What would you put against a histidine that sits in a loop, ringed by greasy side chains on one side and acidic ones on the other? That residue belongs to 30S ribosomal protein S9 from Bacteria, a protein of the small ribosomal subunit, and the binder facing it is an antibody Fv with a heavy chain (HC) and a light chain (LC). Every structure here is a computer prediction, and every verdict on binding comes from interface scores computed on such structures, not from experiment.

Target, S9: MEKESKPKIKEKFFHGLGRRKRATARVWLFDKKTETNPFTVNEMPIEAYFLGERAKEAYLEPFFTVGISHPLARFTATMKVTGGGKEAQIEAATLAFARSLVDFNETFRPLLSTKGLLRRDPREVERKKPYLRKARKAPQYSKR
Starting design, HC then LC: VH: QVQLQQSGPELVRPGASVKMSCKASGYTFTYSEIHWVKQRPGQALEWIGMINPRNGQTTLNQKFRGKATLNVDKSSNTAYMQLSSLTSEDSAVYYCARHLFGPDYWGQGTTLTVSS VL: DIQMTQSPASLSASVGETVTITCRASENVGRLLTWYQQKQGKSPQLLVYNANILKEGVPSRFSGSGSGTQFSLKINSLQPEDFGGYFCQHTDEAPWTFGGGTKLEVK

Computed backbone of the complex, before any changes:
């Protein structure tokens, strides 16, 4: 009659950080179902934050690349984005998702790397000058 | 615009095989799945299976193992389903659908009539 | 396999009424439930995915709700174009089964 849900995974997350131009995206990916919207960006559903078919293809590409065609059926994700315009944010988000998938399963790294989905924006490295360092920018999230 | 164009109606004899197609346009074919669904007249939809066009991986409903075979041709953005050992129970409309956040675009359907 | 039980199988209503269709999953599917409309002789059209997210272009008089094993589709203030078939589907574990459907008829 009534069935219990499948055994739950521990409250564990997989983290990804992506940067593109001035945009930064941080994702916390959970291998679980949720009672709320499965993918959120800045507390909005991802499809309401990043509009359009092209955006969907972009930020879901890491999942399709590793053979996860239904990420909303498998994962819950919370993302925070700051800075840049929406197009830069989409690219940052794509990289953040790709890195969180590597954190989830290291065997995905060759697949994602071959597609160029783990490339870091080289301009982000040049912009981080020592005398402009922000003192209060310490990471507070778990190392995962 | 996203479109799925299915092949035309088929009239076949029992015991034969048929191969129907679903041509995709308006999006990147390898960035979604193609699902196949059966609907007999006046009946509910049945999920046949799905194929990932990027790598050709399939998942079939066990009910359709040995009946349905799913393939893709990436160069033509076309998905195919072959049905074998046809019986009158296979007479139905068959849909393909693209799945991204859900099956958000459907083909127009291919009507299969199996008759002696 | 996760089975979807949809009710009612048939429903008569007048323009302007509010109706509710339900689906029950045999196992917890979280929010992975999709609603479709199917007019006679046409392919299905997506209305709602992830239980409560309306597809772009679907009128706001449609709303989905529920999680786990119990789900509802509500249509406020029925319009003439709303009569037809309605199906739910879970998108959790394969096979991705459909509910038996609801035929919404005028009067």
């Amino acid at each position: 009659m009534e069935k219990e849900s499948k055994p739950k995974i521990k409250e564990k997350f997989f983290h990804g950080l992506g940067r593109r131009k001035r945009a930064t995206a941080r994702v916390w990916l959970f291998d679980k179902k949720t009672e709320t919207n499965p993918f959120t960006v800045n507390e909005m559903p991802i499809e309401a934050y990043f509009l359009g078919e092209r955006a969907k293809e972009a930020y879901l590409e890491p999942f399709f690349t590793v053979g996860i065609s239904h990420p909303l059926a498998r994962f819950t994700a919370t993302m925070k984005v700051t800075g840049g315009g929406k197009e830069a944010q989409i690219e940052a988000a794509t990289l953040a998702f790709a890195r969180s998938l590597v954190d989830f399963n290291e065997t995905f790294r060759p697949l994602l790397s071959t597609k160029g989905l783990l490339r870091r924006d080289p301009r982000e490295v040049e912009r981080k000058k020592p005398y402009l360092r922000k003192a209060r920018k310490a990471p507070q999230y778990s190392k995962r | 615009q996203v479109q799925l164009q299915q092949s035309g109606p088929e009239l076949v004899r029992p015991g034969a095989s048929v191969k129907m197609s679903c041509k995709a346009s308006g999006y990147t074919f390898t960035y979604s799945e193609i699902h196949w669904v059966k609907q007999r007249p006046g009946q509910a939809l049945e999920w046949i299976g799905m194929i990932n066009p990027r790598n050709g991986q399939t998942t079939l409903n066990q009910k359709f193992r040995g009946k349905a075979t799913l393939n893709v041709d990436k160069s033509s953005n076309t998905a195919y389903m072959q049905l074998s050992s046809l019986t009158s129970e296979d007479s139905a409309v068959y849909y393909c659908a693209r799945h991204l956040f859900g099956p958000d675009y459907w083909g127009q359907g291919t009507t299969l009539t199996v008759s002696s | 396999d996760i089975q979807m039980t949809q009710s009612p199988a048939s429903l008569s209503a007048s323009v302007g009424e509010t109706v509710t269709i339900t689906c029950r999953a045999s196992e917890n599917v979280g929010r992975l439930l999709t609603w479709y409309q199917q007019k006679q002789g046409k392919s299905p059209q997506l209305l709602v995915y992830n239980a409560n997210i309306l597809k772009e272009g679907v009128p706001s008089r449609f709303s989905g709700s529920g999680s786990g094993t119990q789900f509802s589709l509500k249509i406020n203030s029925l319009q003439p174009e709303d009569f037809g078939g309605y199906f739910c589907q879970h998108t959790d574990e394969a096979p991705w089964t459909f509910g038996g459907g609801t035929k919404l008829e005028v009067k």

Residues are numbered sequentially along each chain. The histidine is target H70. In the starting design HC E33 and HC H99 both hydrogen-bond to it, and LC W96 packs against it. Nearby, HC F101 and HC L100 lie on a helix surface that includes target K56 and L60, HC R98 forms a salt bridge with target E53, and LC D92 forms one with target K33. This design is the first template, and each trial is compared with the template of its moment.

In trial 1, what happens if a long, charged side chain in CDR-L1 is cut back to a methyl group? The swap is LC R31A. R31 packs on target E35 and T36, and its side chain hydrogen-bonds to the backbone of T36.

Result: the variant ranks level with the template, which stays. A31 makes only light contact with target T34, E35 and T36. The arginine's contacts probably add little to the prediction.

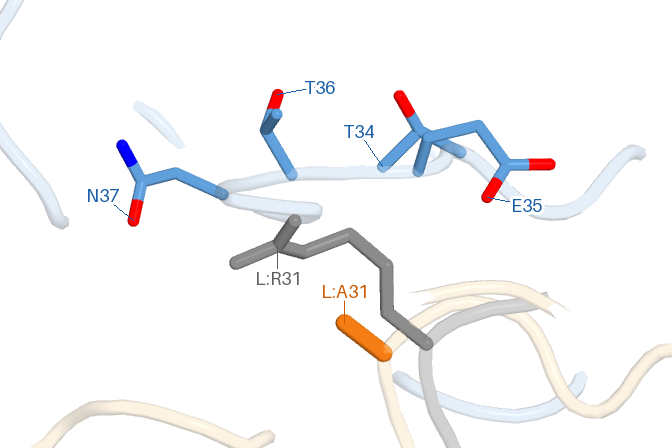
LC R31A beside target T34, E35, T36 and N37, with the old side chain in gray, the new one in orange and the target in blue. Each close-up shows one of several predicted models, with close polar atoms joined by dashes; the discussion ignores those that don't recur across predictions.

In trial 2, does the same cut behave differently in company? The swaps are HC Y31F + HC H99Y + LC R31A + LC K55R. HC Y31 packs on target E57, E61 and F64 and hydrogen-bonds to E61; HC H99 packs on and hydrogen-bonds to H70; LC K55, in CDR-L2, has no steady contact.

Result: the variant outperforms the template in silico and replaces it. F31 keeps its packing without the hydrogen bond, Y99 packs on H70, A31 pairs backbone to backbone with target T34 and packs on T36, and LC N50 now packs on target P38. R55 still touches nothing steadily. A larger aromatic ring over H70 may help, but the four swaps share the credit.

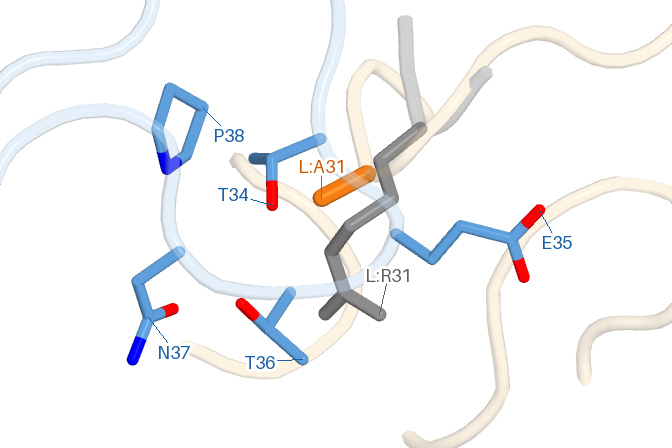
LC R31A, as part of the four-swap variant, near target T34, E35, T36, N37 and P38.

In trial 3, how much can one hydroxyl matter? The swaps are HC F101Y + LC L32I. F101, in CDR-H3, packs on target I46, E47, K56, Y59, L60 and L72; L32, in CDR-L1, packs on L72 and A73.

Result: predicted affinity decreases sharply, and the template stays. The model no longer places the binder with confidence, so there are no new contacts to read. A polar group added among mostly greasy neighbors is a plausible cost, though L32I may share the blame.

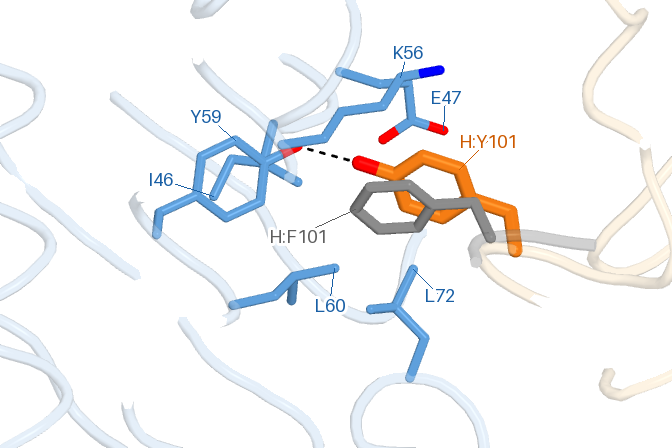
HC F101Y against target I46, E47, K56, Y59, L60 and L72.

In trial 4, can CDR-H2 trade a long basic side chain for a short one while gaining a ring next door? The swaps are HC N52Y + HC R54T. N52 only grazes target S69; R54 packs on F64, hydrogen-bonds to its backbone, and sits near K115, a like charge.

Result: the variant is far inferior by the score, and the template holds. Again the predicted complex is too uncertain to give contacts. Threonine is too short to replace arginine's reach, which may matter more than relief from K115, but the two swaps can't be separated.

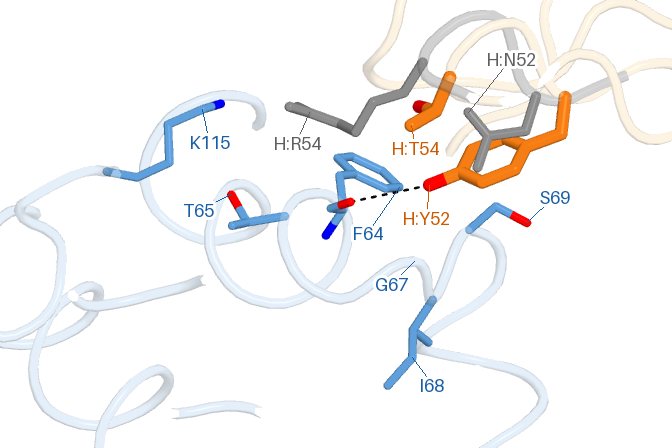
HC N52Y and HC R54T near target F64, T65, G67, I68, S69 and K115.

In trial 5, what if CDR-L3 offers a ring where it had almost nothing? The single swap is LC A94Y. A94 has no steady contact with the target.

Result: the swap is predicted to boost binding, and the variant becomes the template. Y94 packs on H70 and hydrogen-bonds to it. Three contacts go: HC M50's packing on H70, HC R54's hydrogen bond to the F64 backbone, and LC A31's backbone pairing with T34. The new aromatic and polar contact with the histidine seems to outweigh them.

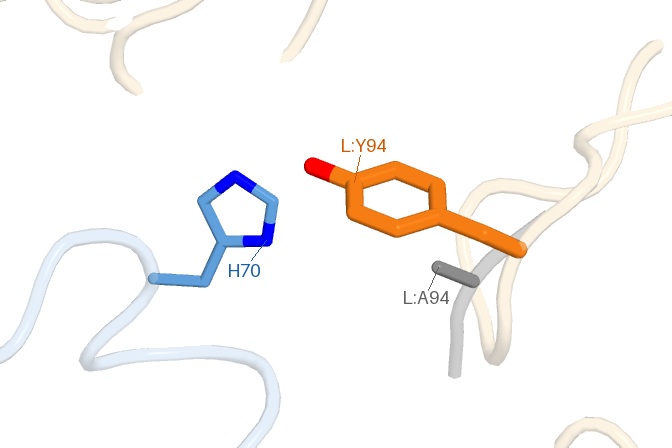
LC A94Y facing target H70.

In trial 6, can CDR-H3 be rebuilt at three positions at once? The swaps are HC R98M + HC Y99S + HC F101Y + LC N50D. R98 holds its salt bridge with target E53, though K56 is a like charge close by; Y99 packs on H70; F101 packs on E47, K56, Y59, L60 and L72; LC N50 packs on P38.

Result: the variant ranks far lower, and the template stays. No trustworthy arrangement of the complex emerges. Methionine cannot pair with E53's charge, a likely part of the loss, but four changes fall together.

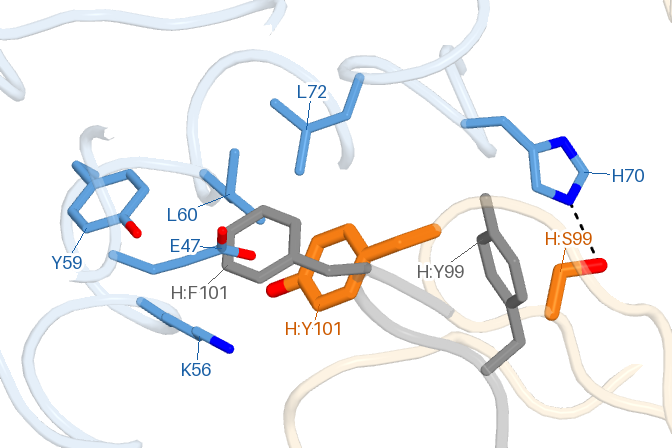
HC F101Y and HC Y99S near target E47, K56, Y59, L60, H70 and L72.

In trial 7, will a smaller greasy side chain do at position 101? The swaps are HC F101V + LC I53L. F101 makes the same contacts as in trial 6, and LC I53, in CDR-L2, lightly touches target N37 and E47.

Result: the variant underperforms in silico, clearly but less drastically than the collapses before it, and the template stays. V101 keeps E47, K56 and L72 but loses Y59 and L60; L53 grazes only N37, and LC A31 no longer packs on T36. Valine is probably too small to cover the same surface.

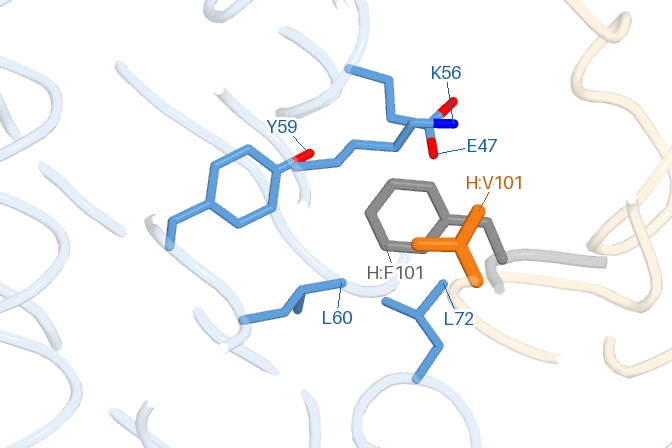
HC F101V against target E47, K56, Y59, L60 and L72.

In trial 8, does H70 need a ring above it, and does E47 need a hydroxyl? The swaps are HC Y99L + LC Y49F. Y99 packs on H70; LC Y49, a framework residue, packs on and hydrogen-bonds to E47.

Result: the pair is predicted to diminish binding severely, so the template remains. The predicted pose is not reliable enough to list contacts. Phenylalanine cannot keep the side-chain hydrogen bond to E47, and leucine has no aromatic ring; either loss could contribute.

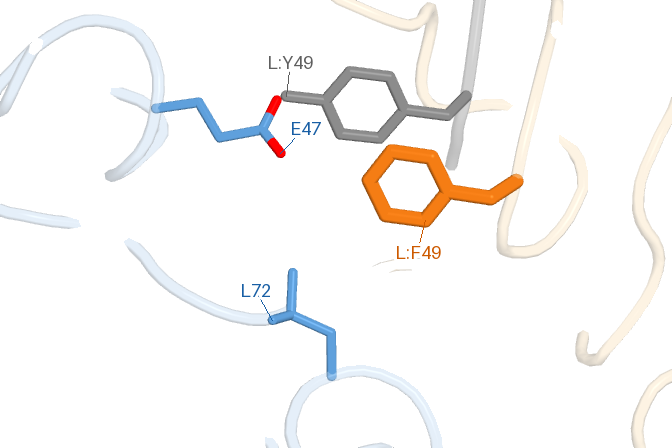
LC Y49F near target E47 and L72.

In trial 9, what if position 99 has no side chain at all, while the light chain changes in three places? The swaps are HC Y99G + LC N28F + LC Y49F + LC I53A. Y99 and Y49 have the contacts just described; N28 brushes target K33, and I53 brushes N37 and E47.

Result: predicted affinity falls steeply, and the template is kept. The model loses confidence in how the partners meet. Glycine leaves nothing to pack on H70, a probable contributor among four.

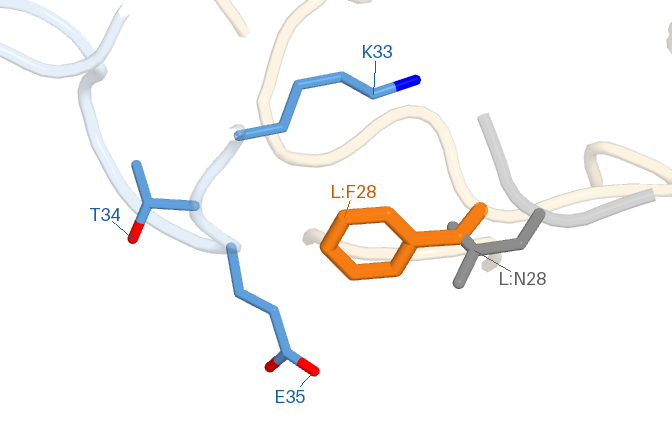
LC N28F near target K33, T34 and E35.

In trial 10, is positive charge welcome across the heavy-chain contact? The swaps are HC F31W + HC R98K + HC Y99R + LC N50M. F31 packs on target E57, E61 and F64, R98 pairs with E53, Y99 packs on H70, and N50 packs on P38.

Result: the variant is much inferior by the score, and the template stands. Once more the prediction commits to no clear pose. Lysine keeps the charge at 98, so charge loss there cannot be the reason; giving up the ring at 99 is a likelier one, though unproven.

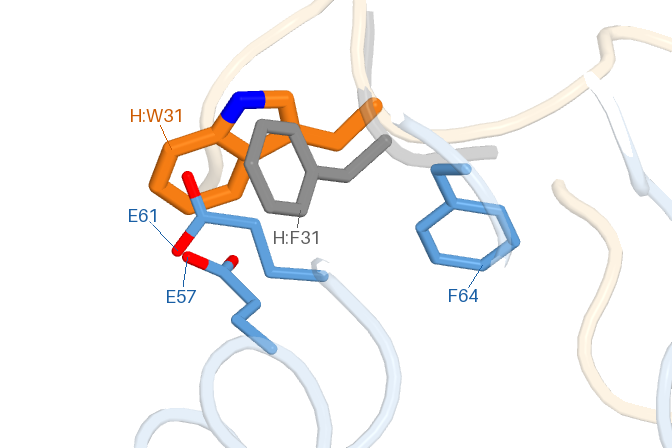
HC F31W, laid onto the template's pose, near target E57, E61 and F64.

In trial 11, can the ring at 99 stay if its hydroxyl goes and other sites change? The swaps are HC R54D + HC Y99F + LC L32F + LC Y94T. R54 packs on F64, Y99 on H70, and L32 on T34 and A73; Y94 packs on and hydrogen-bonds to H70.

Result: the variant ranks far below the template, which stays. No dependable contacts can be drawn from the model. Y94T removes the aromatic ring that helped when it arrived alone, so it probably hurts here, without being the only suspect.

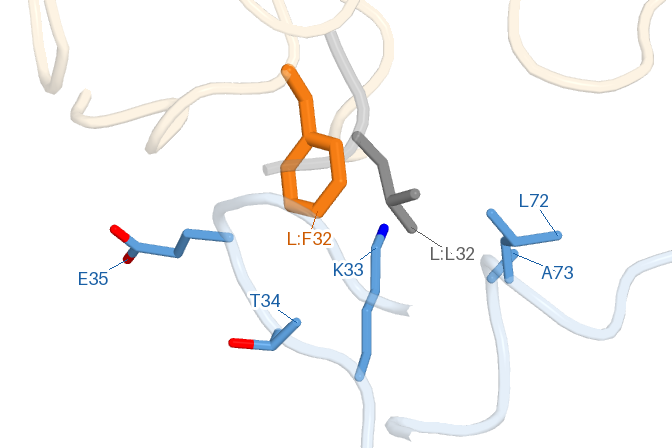
LC L32F near target K33, T34, E35, L72 and A73.

In trial 12, can trimming small amounts pay? The swaps are HC S32A + LC I53V. S32, in CDR-H1, has no steady contact, and I53 still only grazes N37 and E47.

Result: the variant is superior by the score and becomes the template. V53 packs on target P45, A32 touches nothing steadily, and HC N52 loses a hydrogen bond to S69. A greasy contact with proline may help, but the contacts don't settle which swap matters.

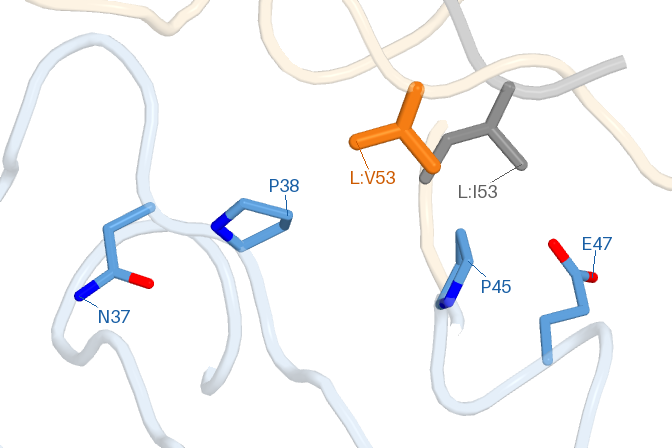
LC I53V near target N37, P38, P45 and E47.

In trial 13, what follows when an acid near the target's own acid becomes greasy? The swaps are HC G56D + HC L100I + LC V29I + LC E56L. L100 packs on target K56, L60 and F64; LC E56 lightly touches E47 and L51; HC G56 and LC V29 have no steady contact.

Result: predicted affinity increases, and this variant is the new template. L56 packs on target A48, while I100 keeps only K56 and LC W96 loses its packing on H70. D56 and I29 stay out of steady contact. Removing a negative charge near E47 is a reasonable partial explanation, shared among four swaps.

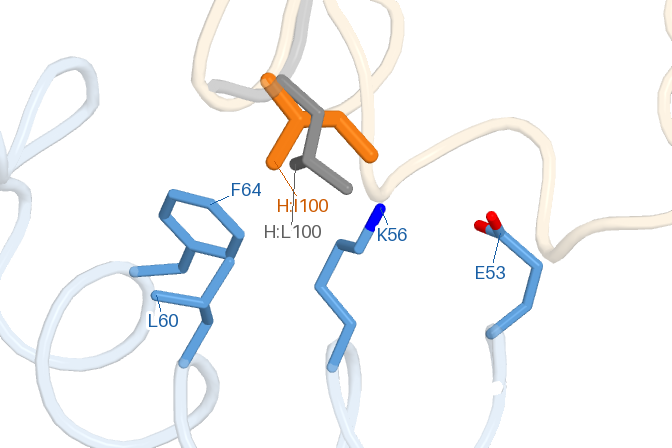
HC L100I near target E53, K56, L60 and F64.

In trial 14, would a branched side chain serve as well at LC 56, and a small polar one at LC 94? The swaps are LC L56I + LC Y94N. L56 packs on A48, and Y94 now only skims H70.

Result: the variant ranks lower by a clear margin, and the template stays. I56 packs on E47 and A48, but N94 has no steady contact. HC M50 and LC W96 regain packing on H70, while HC R54 leaves F64 and nears K115. Losing the ring at 94 is the simpler suspicion, yet the mixed contacts don't prove it.

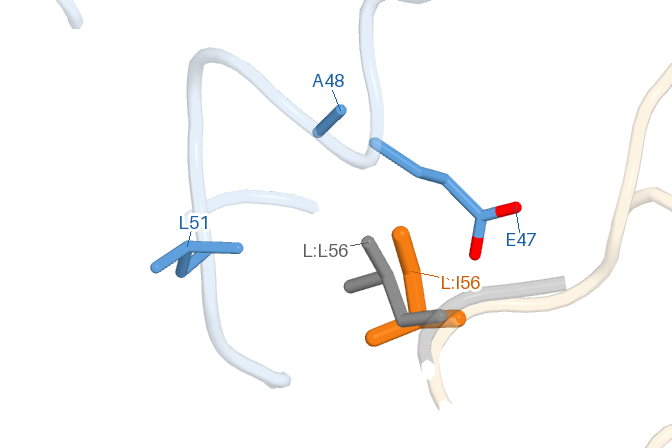
LC L56I near target E47, A48 and L51.

In trial 15, how do the loops take a proline, a glycine and two other changes? The swaps are HC T28I + HC F101P + LC G30N + LC A31G. T28 hydrogen-bonds to target E57 through both backbone and side chain; F101 packs on I46, E47, Y59, L60 and L72; G30 grazes T34 and E35; A31 pairs with T34's backbone and packs on E35.

Result: the variant is predicted to bind far less well, and the template holds. The modelled complex has no settled pose. Proline lacks phenylalanine's broad aromatic surface, a likely cost within the group.

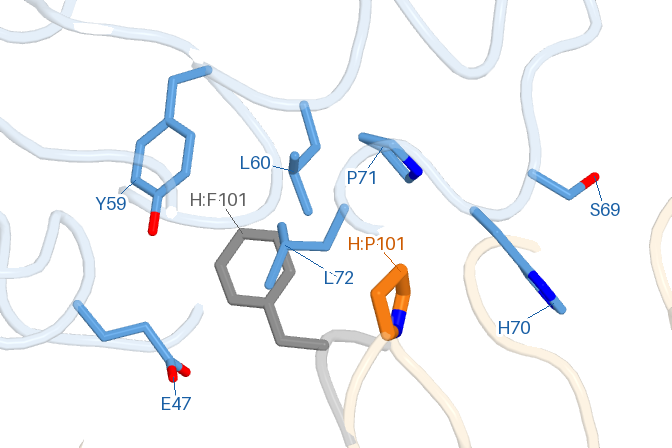
HC F101P, laid onto the template's pose, near target E47, Y59, L60, S69, H70, P71 and L72.

In trial 16, can a ring replace the threonine at HC 28 while LC 30 gains an acid? The swaps are HC T28F + LC G30E. T28 and G30 have the contacts described in trial 15.

Result: the variant underperforms in silico by a wide margin, and the template stays. F28 keeps the backbone hydrogen bond to E57 and packs on it, E30 packs on target K33, and the whole pose shifts. Phenylalanine cannot make threonine's side-chain hydrogen bond, but these contacts alone don't explain so large a drop.

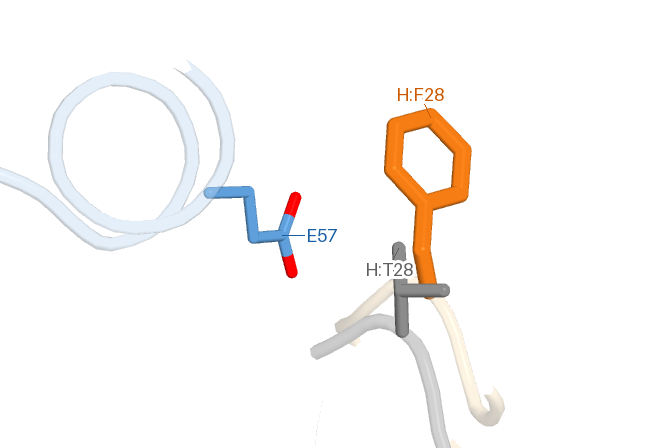
HC T28F near target E57.

The template set in trial 13 is therefore the overall best, and it ranks far higher than the starting design.

Final design, HC then LC: VH: QVQLQQSGPELVRPGASVKMSCKASGYTFTFAEIHWVKQRPGQALEWIGMINPRNDQTTLNQKFRGKATLNVDKSSNTAYMQLSSLTSEDSAVYYCARYIFGPDYWGQGTTLTVSS VL: DIQMTQSPASLSASVGETVTITCRASENIGALLTWYQQKQGKSPQLLVYNANVLRLGVPSRFSGSGSGTQFSLKINSLQPEDFGGYFCQHTDEYPWTFGGGTKLEVK

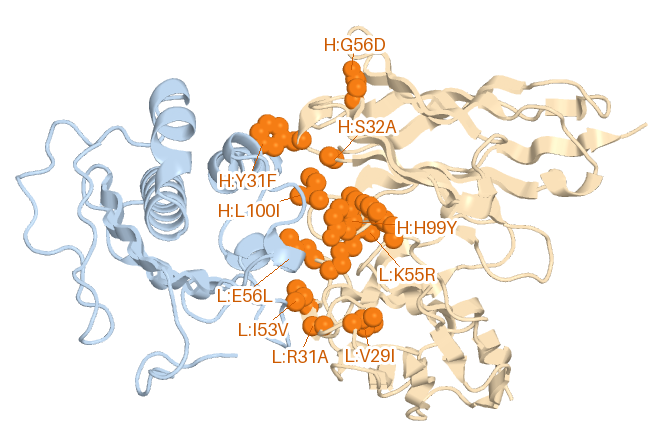
The final complex, with the target in pale blue, the binder in pale orange, and the side chains that differ from the start as orange spheres.

So what does this target want from a binder? The predictions favor aromatic side chains around H70. Tyrosine at LC 94 has the clearest support, since it helped alone, and both variants that removed it fell. Tyrosine at HC 99 arrived in a winning group, and every replacement tried there sat in a losing one, even phenylalanine, which keeps the ring.

On the greasy surface around Y59, L60 and L72, the predictions favor phenylalanine at HC 101: tyrosine, valine and proline all came with losses, always alongside other swaps. Near the acids, they favor keeping arginine at HC 98 for E53, threonine at HC 28 for E57, and tyrosine at LC 49 for E47. At the edge, small or medium greasy side chains look suitable at LC 53 and LC 56, beside P45 and A48. LC 31 tolerates alanine in place of arginine.

What to avoid, on this evidence, is shrinking or adding polarity at HC 101, stripping the rings from H70, or giving up the polar partners of the acids. Most of these warnings come from swaps made together, so they are leads to test one at a time, not settled rules.